# Design review: a nanobody against a DUF4440 domain-containing protein

A loop phenylalanine marked this site on the target, a DUF4440 domain-containing protein. The starting nanobody met its ring with both CDR1 and CDR3, while also resting against a helix and neighbouring strands. Nothing was tested at the bench: all structures and binding effects were computed.

Target sequence: MNADEKAVADVLNQYEAALNASSTRAVMLLYADDGVFMPQHFQSSVGAEAIRSAYDIVFDAIQLTVKFAVQEIRQLSPDWVVARTNSAGSVKIHATGESKAEANQELFLFQKVAGTWKIARYAFSTTNPAAV

Starting nanobody: EVQLQASGGGLVQAGGSLRLSCAASRSSFKFYNPGWYRQAPGKQRELVASITTAGITNYPDSVKGRFAISRDNAENTVYLQMNSLKPEDTAVYYCNTRLIGDVEFWGQGTQVTVSS

Here is the predicted structure of the unmutated complex.
């Protein structure tokens, strides 16, 4: 990995830590101001206000305990890097205290903004078997 | 935090109609995918309607064409219009909603009884 790809790997580590800390503030530091969050089964959250609202709702409802495994980091241009990951872990529901397994595959598009790598686009889909 | 309250159940004659509503105590329903389920005595709970944030609906064959789900994001409410009701539709009806990550939240049920 070149220096930019190593810097993106560090952002992915920070994203994992932000999710596990339920910290919307930490997540928002990693997104570009015009970023897009594209969760499975939901319309995209476009821009900082929409993204903040989505993560606030998620962290109010659940506690994530997840580990990201980088599958691929590839620089496409001086200011653009794509990353592909798998994640696995658990979700604890605050209201009930119940926990369930969670697993996803993720696609990240990173943009270099003022010398710092930011999440420009993030989409994920489950790798769990389909529910009935 | 998430509280779902289903209402609008009751007794109705076969061929009649009911409209169920489910209110959520939250400011933005657009991050949730609601649905309606029912459970008759001695049976498994089954889906009867779901709607996505994009407005895409899904129904099992047993109710398709008779039931219609809709949502009002301004009121944080989802509705189930039930037409041409049959005695087989008698059940406790539950609303649920799903958050990002397939996390489900359930409301208390409302009884629907369809007399012949």
């Amino acid at each position: 990995m070149n220096a930019d790809e190593k810097a993106v790997a560090d952002v992915l580590n920070q994203y994992e830590a932000a999710l596990n800390a339920s910290s919307t503030r930490a997540v928002m530091l990693l997104y570009a101001d015009d970023g897009v969050f594209m969760p499975q089964h939901f319309q995209s959250s476009v821009g900082a206000e929409a993204i903040r609202s989505a993560y606030d709702i998620v962290f109010d409802a659940i506690q994530l305990t997840v580990k990201f495994a980088v599958q691929e980091i590839r620089q496409l241009s001086p200011d653009w890097v794509v990353a592909r990951t798998n994640s696995a872990g658990s979700v604890k529901i605050h209201a009930t205290g119940e926990s369930k397994a969670e697993a996803n595959q993720e696609l990240f598009l990173f943009q270099k903004v003022a010398g710092t790598w930011k999440i420009a686009r993030y989409a994920f889909s489950t790798t769990n078997p389909a529910a009935v | 935090e998430v509280q779902l309250q289903a209402s609008g159940g009751g007794l109705v004659q076969a061929g009649g109609s009911l409209r169920l509503s489910c209110a959520a105590s939250r400011s933005s329903f657009k991050f949730y995918n609601p649905g309606w389920y029912r459970q008759a005595p001695g049976k498994q709970r089954e889906l009867v309607a779901s709607i996505t944030t994009a407005g895409i609906t899904n129904y099992p064959d047993s109710v398709k064409g008779r039931f219609a789900i809709s949502r009002d994001n301004a009121e944080n409410t989802v509705y189930l219009q039930m037409n041409s009701l049959k005695p087989e539709d008698t059940a406790v009806y539950y609303c649920n909603t799903r958050l990002i990550g397939d996390v489900e939240f359930w409301g208390q049920g409302t009884q629907v009884t369809v007399s012949s």

Residues are numbered sequentially along each chain, without an antibody numbering scheme. All mutations were in the binder, and each candidate was built on the running best and compared with it.

## CDR2 and CDR3 along the target's loop and strands

The first candidate combined p.Ala54Tyr in CDR2 with p.Asp102Gln in CDR3. The alanine had grazed target Gln43, and the aspartate's backbone had hydrogen-bonded to target Lys100. Predicted binding was far weaker than for the starting design. The complex could not be modelled reliably, so no contacts were available to assign the loss to either mutation.

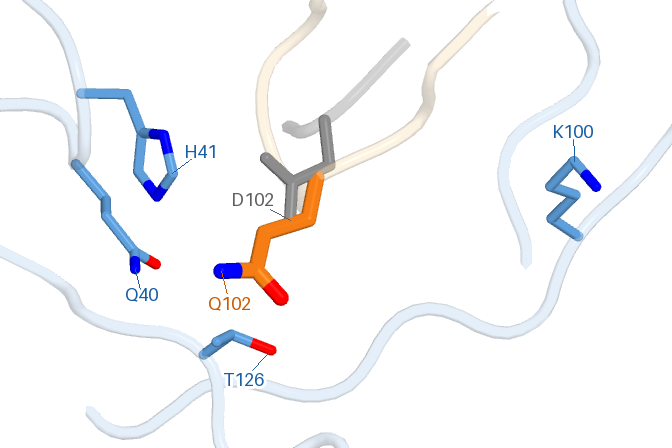
Binder p.Asp102Gln is shown with the old side chain in gray, the new one in orange, and target Gln40, His41, Lys100 and Thr126 in blue. Dashes in these pictures mark polar contacts in a single prediction; the discussion ignores those that don't recur across predictions.

Next came p.Ile100Phe and p.Phe105His, both in CDR3. Binder Ile100 had nestled among target Phe37, Pro39, Phe42 and Val58, whereas binder Phe105 had only brushed target Ala61. The pair scored far below the starting design, which remained the running best. No trustworthy binding arrangement emerged. A rigid ring may have been too bulky for the isoleucine's niche, but the histidine could also have been responsible.

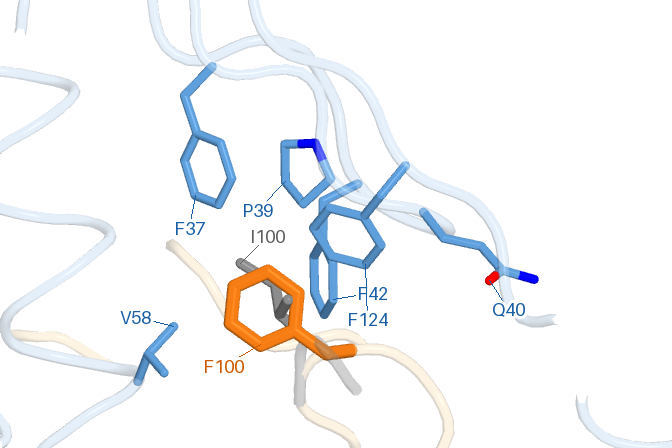
Binder p.Ile100Phe appears among target Phe37, Pro39, Phe42, Val58 and Phe124.

## CDR1 and its neighbours between helix and loop

Another candidate carried p.Phe31Tyr in CDR1 and p.Thr53Gln in CDR2. The phenylalanine had lain against Ser53, Ala54 and Ile57 of the target helix, and the threonine had hydrogen-bonded to the backbone of target Gln43. Together the mutations were expected to enhance affinity, and both entered the running best.

Binder Tyr31 kept the helix packing and added a hydrogen bond to the backbone of target Ala50. Binder Gln53 preserved the bond to target Gln43 while reaching target Phe42. Elsewhere, the backbone of binder Glu1 bonded to target Asp60, and binder Phe105 settled against target Ile93. Both new side chains plausibly offered more reach without sacrificing an existing role, though their contributions were not separated.

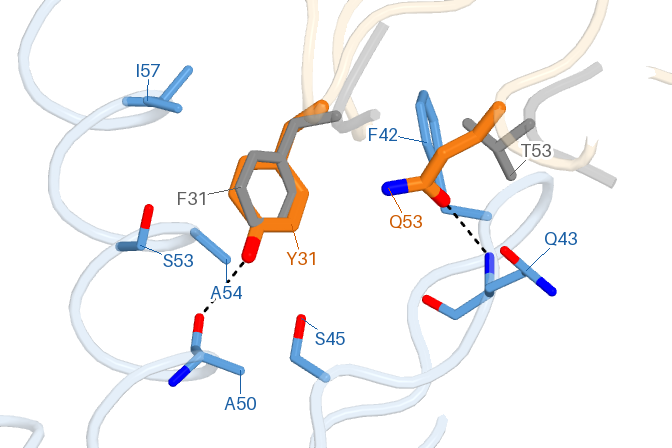
Binder p.Phe31Tyr and p.Thr53Gln are drawn with target Phe42, Gln43, Ala50, Ser53, Ala54 and Ile57.

The mutations p.Asn33Leu in CDR1 and p.Arg98Trp in CDR3 were then paired. Binder Asn33 had hydrogen-bonded to the backbone of target His41 and leaned on target Phe42, which the arginine scarcely reached. This candidate scored below the running best. Leucine packed against both loop residues without the hydrogen bond, and tryptophan stayed peripheral. Binder Tyr31 also lost its bond to target Ala50. The added hydrophobic surface apparently did not repay the missing polar contacts.

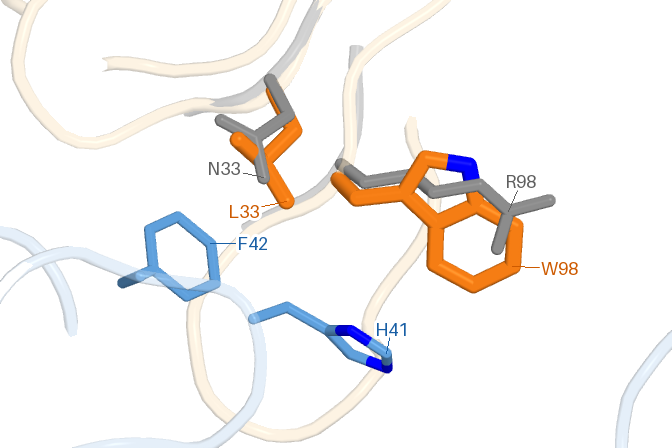
Target His41 and Phe42 are shown beside binder p.Asn33Leu and p.Arg98Trp.

On its own, p.Asn33Met replaced the same asparagine, the partner of target His41 and Phe42. It was expected to reduce affinity. Like leucine, methionine lay against both residues but made no backbone bond, and in both candidates packing on target Gln43 passed from binder Ala54 to binder Gln53. This suggested that a hydrogen bond mattered more at binder position 33 than nonpolar bulk.

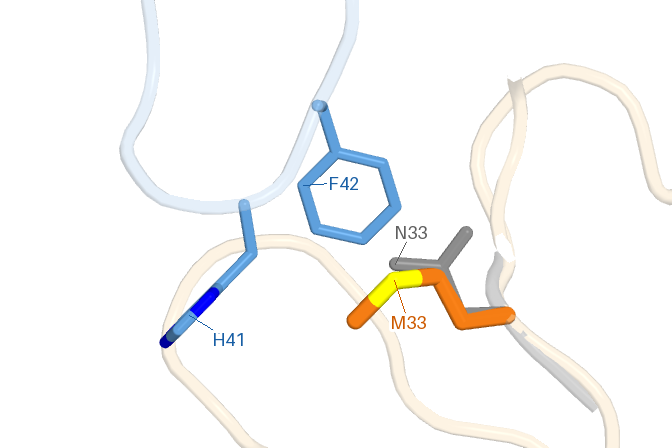
Binder p.Asn33Met is drawn next to target His41 and Phe42.

## CDR3 against the helix and strands

A CDR3 candidate joined p.Arg98Tyr to p.Phe105Ser. The arginine had made only glancing contact with target Phe42, while the phenylalanine had rested on target Ile93. These mutations were expected to hurt greatly, and the nanobody could no longer be placed on the target with confidence. Losing the phenylalanine may have removed useful packing or support for CDR3, although an effect of the tyrosine could not be excluded.

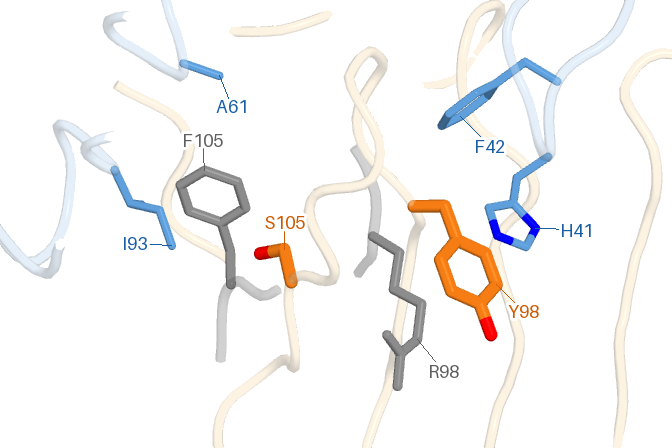
Binder p.Arg98Tyr and p.Phe105Ser appear with target His41, Phe42, Ala61 and Ile93.

The same loop then received p.Arg98Lys and p.Gly101Tyr. Binder Arg98 had sat at the fringe of target Phe42, and the glycine had no persistent target contact. Predicted binding was stronger, and both mutations were carried forward.

Binder Tyr101 packed against target Val58, Ile62, Leu64, Glu102 and Phe124, and its backbone hydrogen-bonded to target Lys100. The lysine remained marginal, and the bond from binder Tyr31 to target Ala50 disappeared. An aromatic ring covering a largely hydrophobic patch was the likeliest explanation, but neither mutation was made alone.

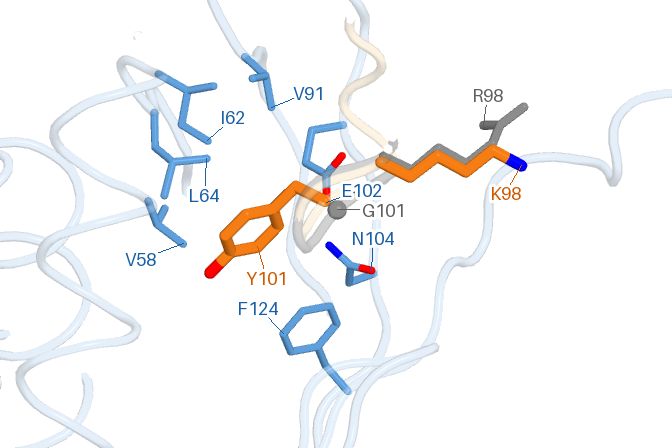
Binder p.Gly101Tyr and p.Arg98Lys are shown with target Val58, Ile62, Leu64, Glu102 and Phe124.

Nearby, p.Leu99Tyr was combined with p.Asp102Leu. Binder Leu99 had touched target Val58, and binder Asp102 had made its backbone bond to target Lys100. The candidate was expected to reduce affinity relative to the new running best. Binder Tyr99 spread across target Phe42, Ala54, Ile57 and Val58, and binder Leu102 packed against target Lys100. However, binder residues 101 and 102 both lost their backbone bonds to that lysine, and binder Ile100 lost contact with target Phe124. The broader packing may have come at the cost of displacing CDR3.

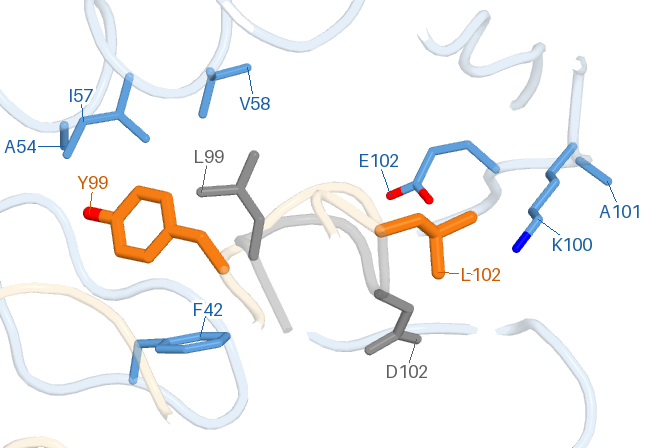
Binder p.Leu99Tyr and p.Asp102Leu are drawn with target Phe42, Ala54, Ile57, Val58 and Lys100.

## CDR1, the helix face and the adjoining hydrophobic patch

The single mutation p.Phe29Leu altered a CDR1 residue that had no lasting contact with the target. It scored above the running best and was retained. Leucine made no steady contact either, although binder Leu99 gained packing against target Ile57. A subtle rearrangement of the loops was possible, but direct contacts at the mutated position did not explain the result.

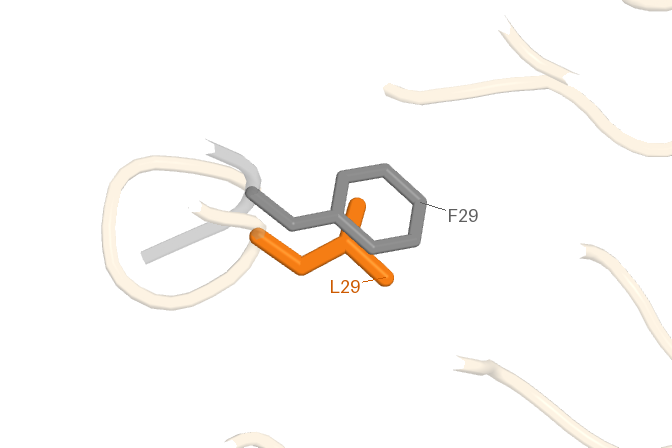
Binder p.Phe29Leu is shown with no target residue close enough to be drawn.

The following candidate carried p.Tyr31Glu and p.Asp102Asn. The tyrosine had covered target Ser53 and Ile57, and the aspartate had bonded through its backbone to target Lys100. Predicted binding was weaker. Binder Glu31 contacted target Ala54 and Ile57, and binder Asn102 kept the backbone bond. Binder Leu99 lost target Ile57, while binder Tyr101 exchanged target Val58 for Val91. A charged side chain probably suited the helix face less well than a ring, though the asparagine's share was unknown.

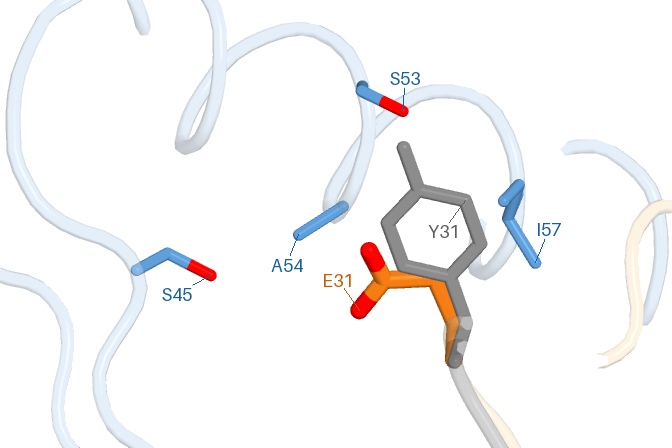
Binder p.Tyr31Glu appears beside target Ser45, Ser53, Ala54 and Ile57.

Then p.Tyr32His was paired with p.Ile100Thr. Binder Tyr32 had leaned on target Ile57, and binder Ile100 had fitted among target Phe37, Pro39, Phe42, Val58 and Phe124. A large reduction in affinity was expected. Histidine only skimmed target Phe42 and Ile57, and threonine retained just Phe42. Binder Tyr31 gained target Ala54, but the smaller, more polar replacements appeared to have thinned the packing on both the helix and the hydrophobic patch.

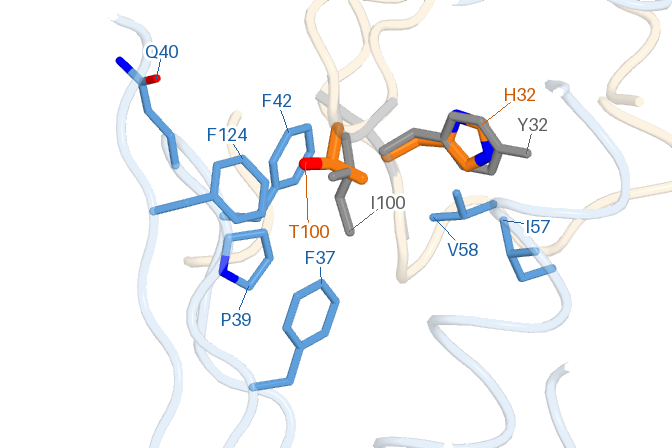
Binder p.Ile100Thr and p.Tyr32His are shown with target Phe37, Pro39, Phe42, Ile57, Val58 and Phe124.

A separate candidate carried only p.Ile100Thr, changing the isoleucine in that same hydrophobic cluster. It scored below the running best, though less severely than the pair had. Threonine held target Pro39 and Phe42 but gave up Phe37, Val58 and Phe124, suggesting it was too small and polar for the space. The comparison implied that p.Tyr32His had added to the earlier loss.

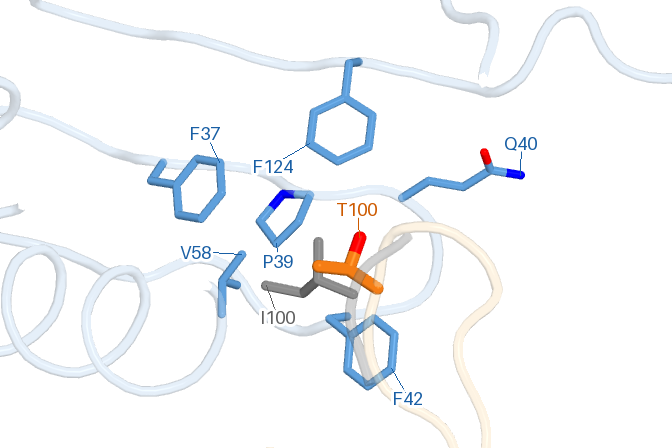
Target Phe37, Pro39, Phe42, Val58 and Phe124 are drawn around binder p.Ile100Thr.

Adjacent CDR1 tyrosines were changed by p.Tyr31Gly and p.Tyr32Gly. Both had contacted target Ile57, and the first had also met target Ser53. The combination was expected to hurt. The glycines made only faint contacts, binder Glu1 lost its hold on target Asp60 and Ala61, and binder Gln53 lost its bond to target Gln43. Removing the rings probably cost packing and may also have loosened the loop, disturbing contacts beyond CDR1.

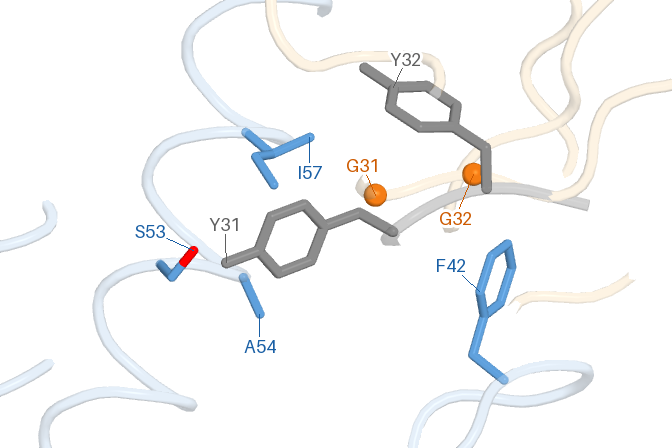
Binder p.Tyr31Gly and p.Tyr32Gly appear with target Phe42, Ser53, Ala54 and Ile57.

## Polar side chains across the CDRs

One candidate combined p.Ser27Ala in CDR1 with p.Gln53Phe in CDR2. The serine had barely reached target Ile57, whereas the glutamine had packed against target Phe42 and Gln43 and bonded to the latter's backbone. Predicted binding was much weaker. The alanine stayed peripheral, and binder Phe53 lay against target His41, Phe42 and Gln43 without a hydrogen bond. Binder Tyr31 and Leu99 lost target Ser53 and Ile57, respectively. The missing bond, which both threonine and glutamine had supplied, was a plausible cause, although the mutations were not separated.

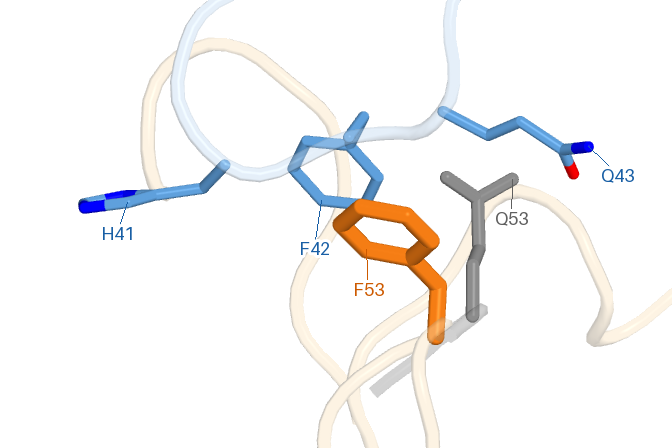
Binder p.Gln53Phe is shown beside target His41, Phe42 and Gln43.

With p.Tyr101Phe, a hydroxyl was removed from the CDR3 ring that had contacted target Val58, Ile62, Leu64, Glu102 and Phe124. Predicted binding was essentially unchanged, and the running best kept its tyrosine. Phenylalanine preserved most of the packing and the backbone bond to target Lys100, trading target Val58 for Val91, while binder Leu99 lost target Ile57. The ring therefore seemed to matter more than its hydroxyl.

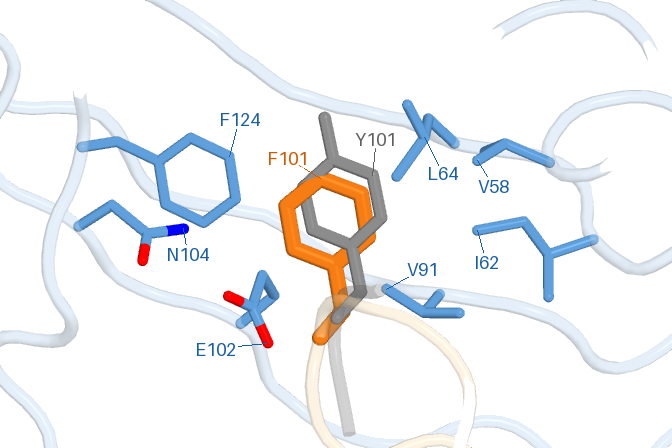
Binder p.Tyr101Phe is drawn among target Val58, Ile62, Leu64, Val91, Glu102 and Phe124.

In CDR1, p.Asn33Asp replaced the amide that had bonded to the backbone of target His41 and rested on target Phe42. The candidate scored below the running best. Aspartate kept the packing but lost the bond. Elsewhere, binder Glu1 gained a bond to the backbone of target Ala95, and binder Ile100 lost target Phe124. Aspartate resembles asparagine in shape but, like leucine and methionine, lacks a side-chain hydrogen-bond donor, so a need for one would fit all three replacements.

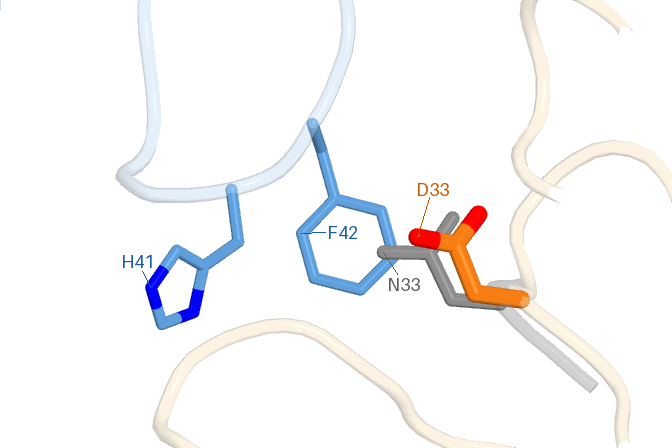
Binder p.Asn33Asp appears next to target His41 and Phe42.

## The interface as a whole

The overall best design carried p.Phe29Leu, p.Phe31Tyr, p.Thr53Gln, p.Arg98Lys and p.Gly101Tyr. Its predicted binding was far stronger than that of the starting nanobody, and its interface was modelled with confidence.

Final nanobody: EVQLQASGGGLVQAGGSLRLSCAASRSSLKYYNPGWYRQAPGKQRELVASITQAGITNYPDSVKGRFAISRDNAENTVYLQMNSLKPEDTAVYYCNTKLIYDVEFWGQGTQVTVSS

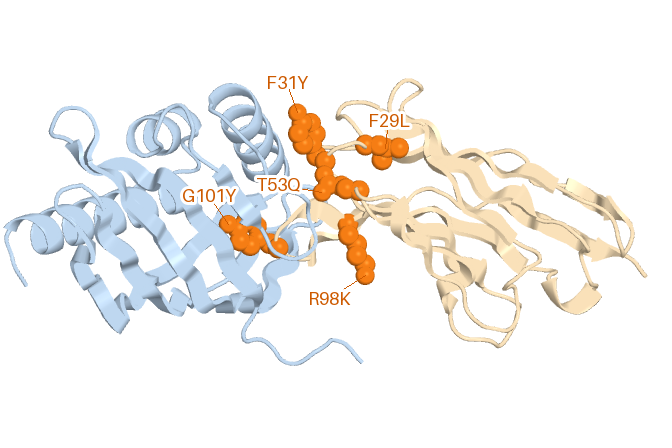
The whole final complex is shown with the target in pale blue, the binder in pale orange and the side chains that differ from the start as orange spheres.

In CDR3, the predictions favored isoleucine at binder position 100, against target Phe37, Pro39, Phe42, Val58 and Phe124, and either tyrosine or phenylalanine at position 101, against target Ile62, Leu64 and Phe124. Binder Val103 extended this hydrophobic surface to target Ile93, while the backbones of binder residues 101 and 102 held target Lys100.

Along the target helix, the predictions favored aromatic residues at binder positions 31 and 32, covering target Ile57. Around target Phe42, they favored side chains able to hydrogen-bond to the loop's backbone: binder Asn33 for target His41 and binder Gln53 for target Gln43. Binder Leu29 was preferred for unclear reasons, and the separate value of binder Lys98 remained unknown.

The predictions argued against removing the donor at binder position 33 or placing threonine at 100. With less certainty, because the mutations came in pairs, they also disfavored phenylalanine at 53 or 100, aromatic residues at 98, and loss of the rings at 31, 32 or 105. Overall, they favored added hydrophobic packing where the hydrogen bonds to target His41, Gln43 and Lys100 survived.